Reading the mutations of a minibinder against an HPr family protein

The target is an HPr family phosphocarrier protein from Planctomycetota.

Target sequence: MAAAPPPIREVELELGNRHGLHLRPATRFAQEAMRWKSEVRVSADGTEVNGKSILMLTSLAAERGTRLRVRAEGEDAADCLAALEALVRSRFGEEPPSAAGETSPAGGA

Starting minibinder sequence: DSAVMRLFRRELGPEDYRLLEKAGPFVARLGEDEEDLEEYLRLVEGELFELFSKYFSEEEARELVEAFKEYLREVWRAAR

Backbone model:
Amino acid sequence: MAAAPPPIREVELELGNRHGLHLRPATRFAQEAMRWKSEVRVSADGTEVNGKSILMLTSLAAERGTRLRVRAEGEDAADCLAALEALVRSRFGEEPPSAAGETSPAGGA
Amino acid sequence: DSAVMRLFRRELGPEDYRLLEKAGPFVARLGEDEEDLEEYLRLVEGELFELFSKYFSEEEARELVEAFKEYLREVWRAAR
Repeated sequence: MAAAPPPIREVELELGNRHGLHLRPATRFAQEAMRWKSEVRVSADGTEVNGKSILMLTSLAAERGTRLRVRAEGEDAADCLAALEALVRSRFGEEPPSAAGETSPAGGA
Repeated sequence: DSAVMRLFRRELGPEDYRLLEKAGPFVARLGEDEEDLEEYLRLVEGELFELFSKYFSEEEARELVEAFKEYLREVWRAAR
């Protein structure tokens, strides 16, 4: 008797943030994925990488507008994927550009 | 081309070598802010150590992490 396969969830997400899977978004994605037990795979343009690896995520070079296919496999796959989806939809916590051209202050400001 | 990348081509498994090979192009595109480069290097240091530890002693892996980081700094500077 074969053991039941772990749950698998998958979603396609479009990168809406200005710089795509640049350093900070890739870092936030990997750090969020690491909080979950599920394996996480991220695919863009035919290349699939480990979603818990900053090295691999940055290697995708995925830009704004790229459609990512995110797959989570494990007992917590549904919750994992929901968390990753929320992160992408919030544009990784990046502030949108203001109409006045201002951005959030950096560092100690 | 670089001595450290030639070592990696000889000693690492092909998937790991190809992963490291992609870091150069990524850092070349990071833009003008050196703090972004240094943040990237800090963030991937642990992954690099784990990767090198599959092939080398812990002491050697630490040395290679620093050598690879310096290679990436050179790539970043050359792209300016």

All structures and binding effects described here come from computation, and none has been measured.

Problem. The binder's E47, in helix 3, lies against the target's S53 and L55 and hydrogen bonds to S53 and to the backbone of I54 and L55. What does E47H do?

Solution. It is expected to reduce affinity greatly. The variant cannot be placed on the target with confidence, so its contacts are unknown. A carboxylate can accept several hydrogen bonds at once, and histidine's shorter, mostly neutral side chain probably cannot do the same job. The starting design remains the running best.

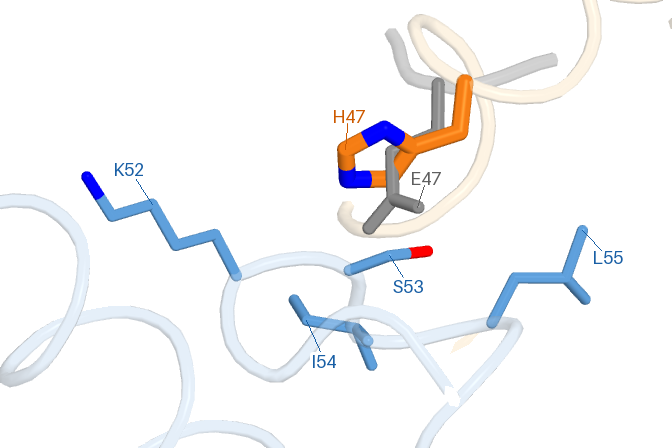
E47H near the target's K52, S53, I54 and L55, with the old side chain in gray, the new one in orange and target residues in blue. The close-ups each come from a single predicted structure, whose polar contacts are dashed; only those that persist from model to model count as bonds in the text.

Problem. Also in helix 3, the binder's Y40 rests on the target's L23 and T58. What happens when Y40F removes its hydroxyl?

Solution. The predicted effect is about neutral, and the mutation is not kept. F40 touches the same target residues, which suggests that the ring does the packing and the hydroxyl adds little. Elsewhere, the salt bridge from the binder's D36 to the target's R24 disappears, with no evident net cost.

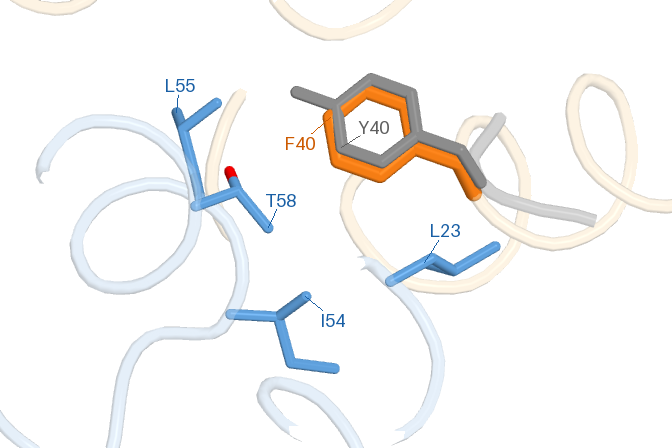
Y40F with the target's L23, I54, L55 and T58.

Problem. P25 lies in the binder's helix 2 and has no lasting contact with the target. How does P25A fare?

Solution. This variant is a far better predicted binder and becomes the running best. A25 makes no lasting contact either, so the gain is presumably indirect. Proline lacks a backbone NH and restricts the local geometry, and removing it may let helix 2 settle more comfortably. In keeping with that idea, the neighboring F26 now reaches the target's H22.

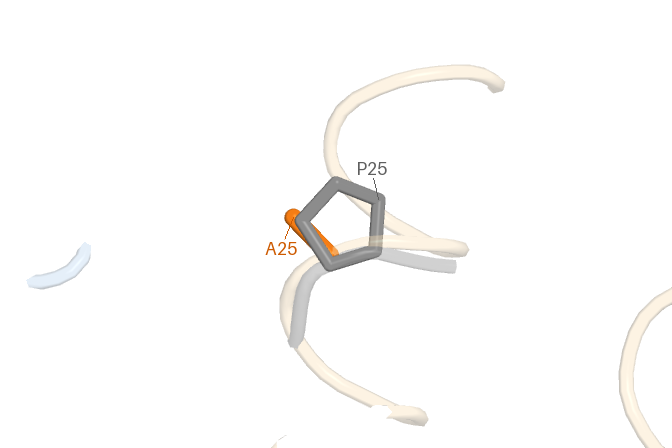
P25A, with no target residue near enough to be drawn.

Problem. In the running best, the binder's F26 lies against the target's H22, L23 and T58. What follows from the mutation F26V?

Solution. It is computed to be strongly unfavorable and is set aside. V26 still touches T58 but no longer meets H22 or L23. Valine is hydrophobic too, yet it seems too short to span a surface that the phenyl ring covers.

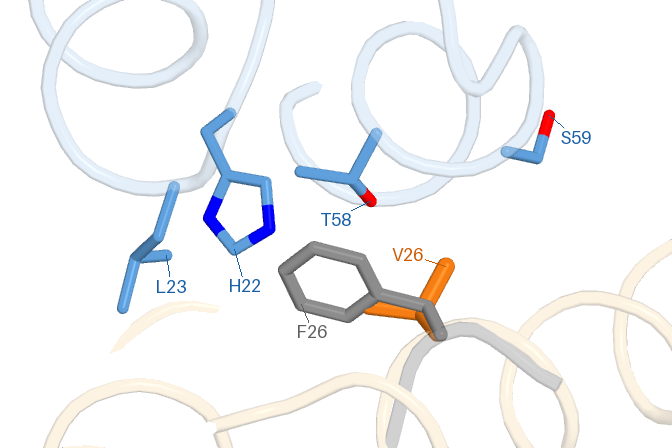
F26V with the target's H22, L23, T58 and S59.

Problem. The binder's Y40 now has the target's L23 as its packing partner. What is the effect of Y40A?

Solution. The predicted effect is large and negative, so tyrosine stays. No reliable binding arrangement emerges for this variant. Since phenylalanine was tolerated here in the starting design, the likely loss is the bulk of the ring, whose space a methyl group cannot fill.

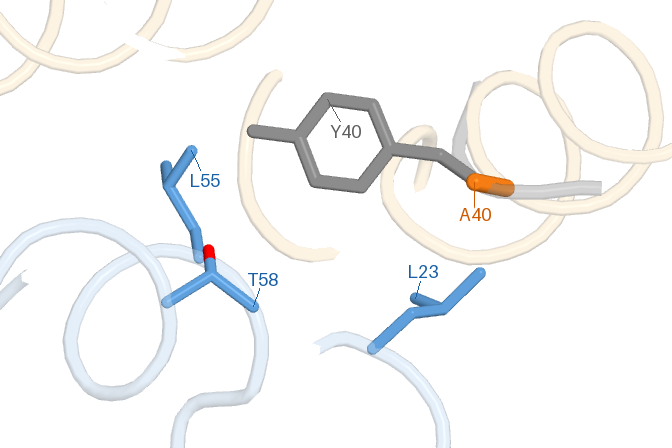
Y40A, overlaid on the earlier design's pose, with the target's L23, L55 and T58.

Problem. L48, in the binder's helix 3, only grazes the target's L55. What does L48E change?

Solution. The mutation is expected to hurt and is dropped. E48 grazes L55 just as leucine did, so the contacts do not explain the result. A charge may be unwelcome beside this nonpolar patch, or leucine may help hold the binder's own helices together.

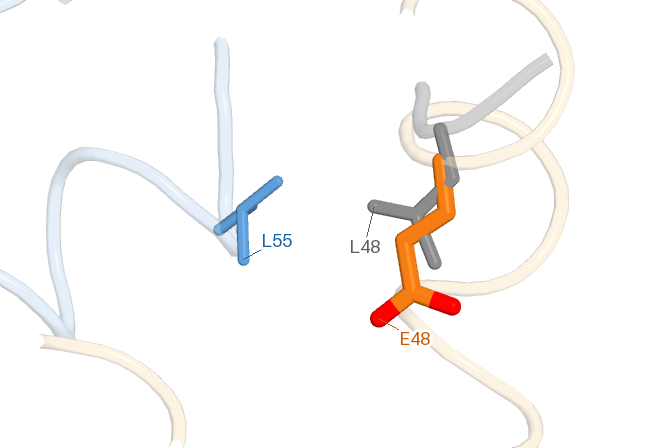
L48E with the target's L55.

Problem. The binder's E47 still sits against the target's S53, hydrogen bonding to it and to the backbone of I54 and L55. How does E47A compare with the running best?

Solution. It is a much poorer predicted binder and is not carried forward. A47 touches the target's L55, and the binder's L48 now packs there too, but the hydrogen bonds from position 47 are gone. Backbone NH groups at the start of a helix are natural partners for a carboxylate, and the target appears to offer such a site. A little nonpolar packing does not seem to compensate for leaving it unsatisfied.

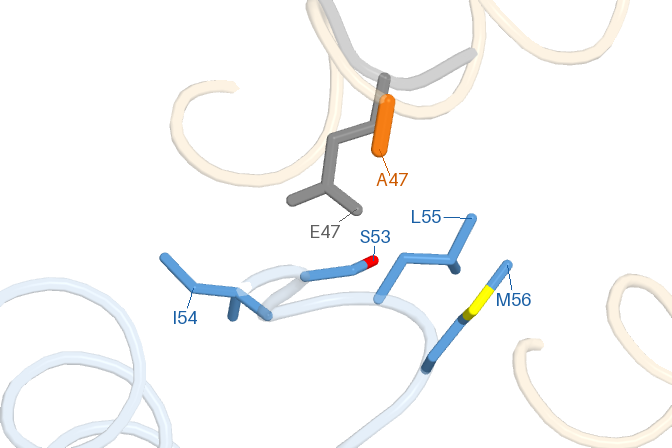
E47A with the target's S53, I54, L55 and M56.

Problem. L30 sits in a loop of the binder and just brushes the target's H22. What comes of L30Y?

Solution. A large reduction in affinity is expected, and leucine is retained. Y30 does pack against H22, so the closer contact offers no explanation for the loss. Perhaps the larger ring crowds the loop or disturbs how the binder sits. An added contact need not mean a better design.

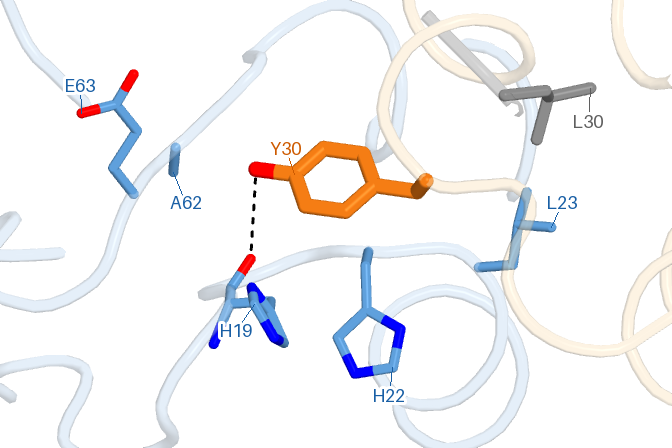
L30Y with the target's H19, H22, L23, A62 and E63.

Problem. The binder's F26 packs against the target's H22, L23 and T58. What happens when F26Y adds a hydroxyl to the ring?

Solution. The change is computed to be unfavorable, though less so than valine, and phenylalanine stays. Y26 keeps the packing on H22 and T58 and forms hydrogen bonds to H22 and the backbone of L23, but it no longer packs on L23. The hydroxyl must shed water to make those bonds, which may cancel their benefit. Both substitutions here give up packing on L23, suggesting that this nonpolar contact matters.

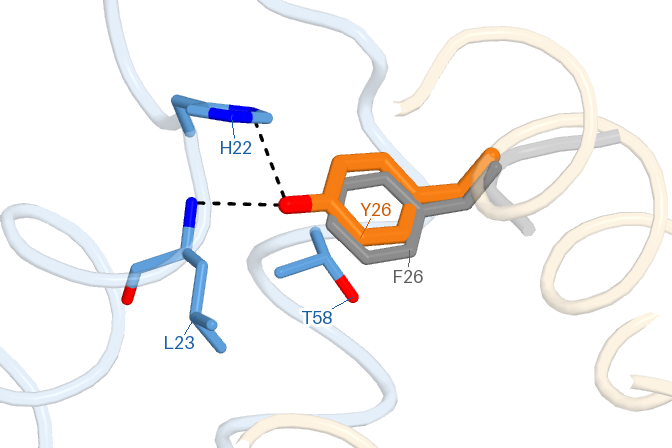
F26Y with the target's H22, L23 and T58.

Problem. In helix 2, the binder's L19 nestles against the target's L55 and M56. How does L19M perform?

Solution. Its predicted effect is negative, and the running best stands. M19 touches the same target residues. In addition, the binder's R29 gains a salt bridge to the target's E63, and the binder's L30 packs on the target's H22. None of this accounts for the decline, though flexible methionine may fit less snugly than branched leucine.

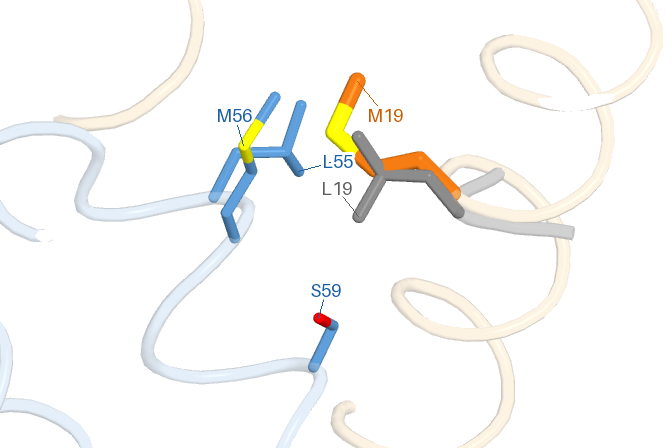
L19M with the target's L55, M56 and S59.

Problem. What if the same binder leucine, in contact with the target's L55 and M56, becomes aromatic through L19F?

Solution. This variant is a poorer predicted binder and is discarded. F19 keeps M56 and reaches the target's S59, but leaves L55. The flat ring apparently cannot take up leucine's position, and it exchanges a hydrophobic partner for a small polar one.

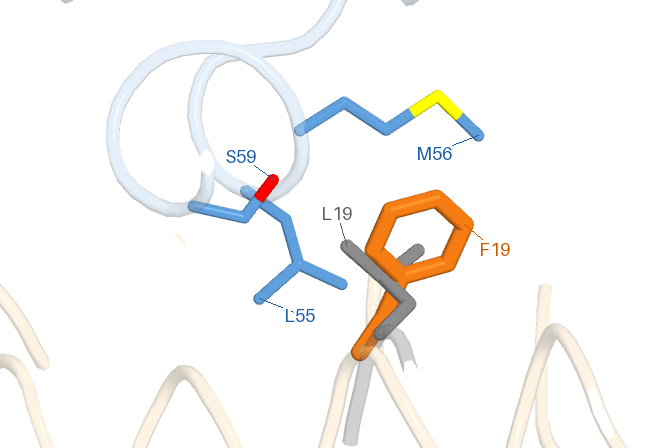
L19F with the target's L55, M56 and S59.

Problem. The binder's E47 contacts the target's S53 and hydrogen bonds to it and to the backbone of I54 and L55. What does E47H do now that the binder carries P25A?

Solution. As before, it is expected to hurt badly, and glutamate is kept. Again there is no trustworthy placement on the target. Whatever P25A contributes, it does not appear to free the binder from its dependence on these hydrogen bonds.

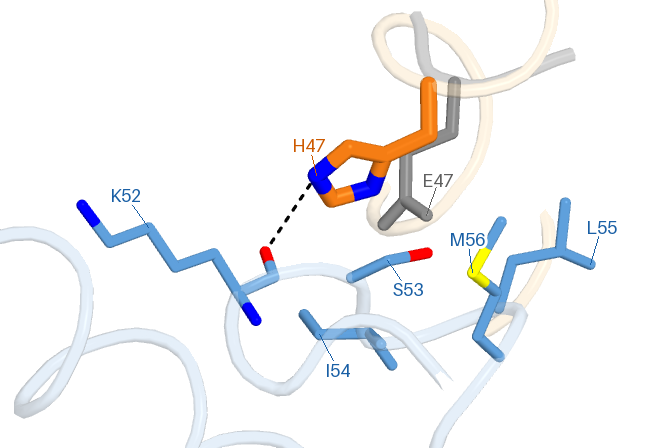
E47H with the target's K52, S53, I54, L55 and M56.

Problem. The binder's own E63, in helix 4, has no persistent contact with the target. What is the effect of reversing its charge with E63R?

Solution. The mutation is expected to enhance affinity, and it joins P25A in the running best. R63 has no persistent target contact either, so the reason is uncertain. The binder is rich in glutamates, and an arginine might ease repulsion within it or shift its overall charge helpfully.

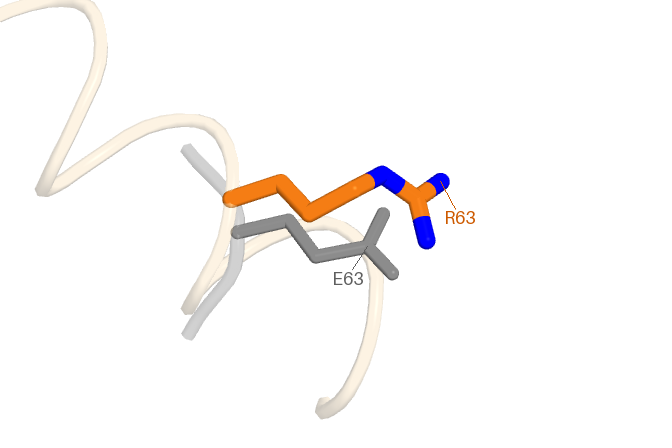
E63R, with no target residue within drawing range.

Problem. The binder's A25 makes no regular contact with the target. What happens when A25G strips away its methyl group?

Solution. Predicted affinity is essentially unchanged, and alanine stays. G25 is likewise without a regular contact. Glycine favors helices much less than alanine does, yet it serves about as well here. The earlier gain therefore probably came from removing proline more than from anything particular to alanine.

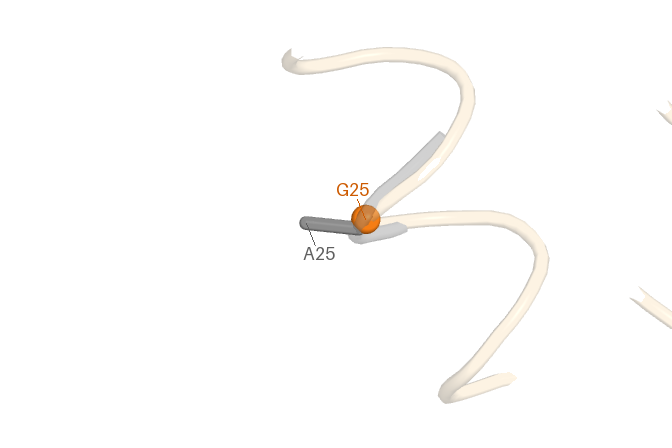
A25G, with no target residue close enough to show.

Problem. In the running best, the binder's L19 continues to lie on the target's L55 and M56. How does L19W fare?

Solution. Tryptophan is computed to be unfavorable and is not adopted. W19 spreads over the target's V49, M56 and S59 while losing L55, as phenylalanine did. The wider reach does not seem to replace leucine's fit.

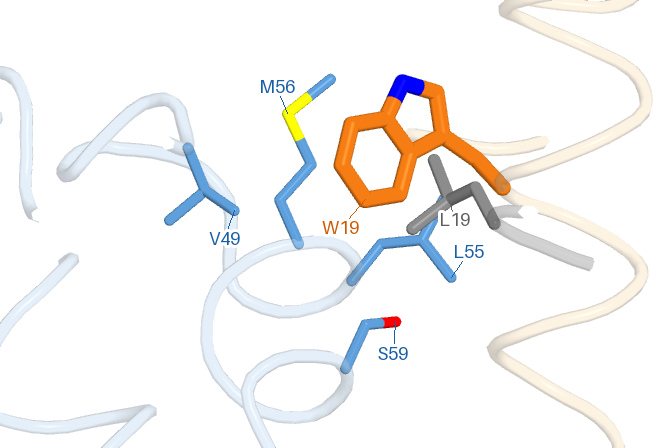
L19W with the target's V49, L55, M56 and S59.

Problem. What follows when L19R places a positive charge where the binder's leucine meets the target's L55 and M56?

Solution. The predicted effect is strongly negative, the largest loss at this position, and leucine remains. R19 touches only M56. It probably suffers both from losing L55 and from bringing a charged group to a hydrophobic patch without a salt bridge to offset it.

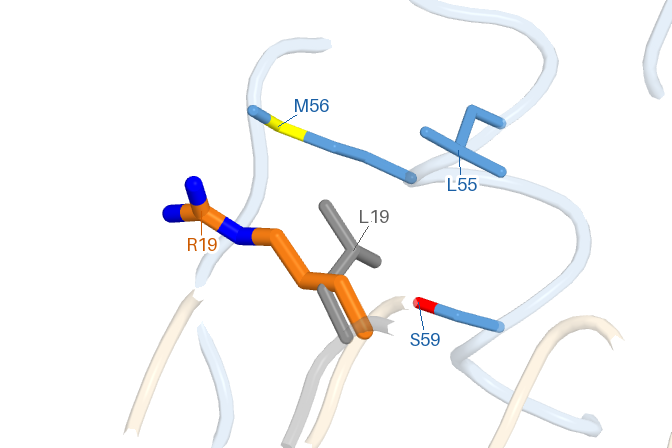
L19R with the target's L55, M56 and S59.

The best design overall carries P25A and E63R. It is a far better predicted binder than the starting design, and its interface is modelled with confidence, although neither mutated residue makes steady contact with the target.

Final sequence: DSAVMRLFRRELGPEDYRLLEKAGAFVARLGEDEEDLEEYLRLVEGELFELFSKYFSEEEARRLVEAFKEYLREVWRAAR

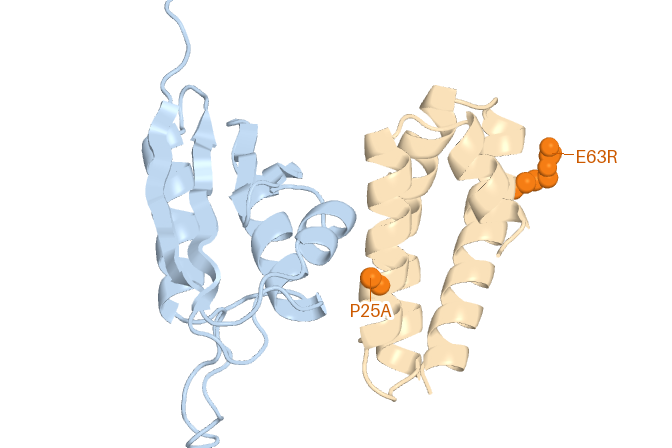
The whole final complex, with the target in pale blue, the binder in pale orange and the side chains that differ from the start as orange spheres.

What does this target want from a binder? The predictions favor a glutamate at binder position 47, hydrogen bonded to the target's S53 and the backbone of I54 and L55, surrounded by well-fitted nonpolar side chains. Position 19 does best with leucine against the target's L55 and M56, and position 26 with phenylalanine across the target's H22, L23 and T58. Position 40 calls for an aromatic ring over the target's L23 and T58, with the hydroxyl apparently optional.

Other modelled contacts complete the interface but were not tested by mutation. The binder's L43 packs on the target's T27 and I54, its V44 on I54 and L55, and its K22 on S59. The binder's D36 and E39 form salt bridges with the target's R24, and E39 also lies against L23.

Away from the main contacts, the predictions favor alanine or glycine over proline at binder position 25, and arginine over glutamate at 63. They argue against replacing the carboxylate at 47 with histidine or alanine, shrinking the rings at 26 or 40, putting tyrosine at 26 or 30, placing glutamate at 48, and giving position 19 a more flexible, bulkier or positively charged side chain.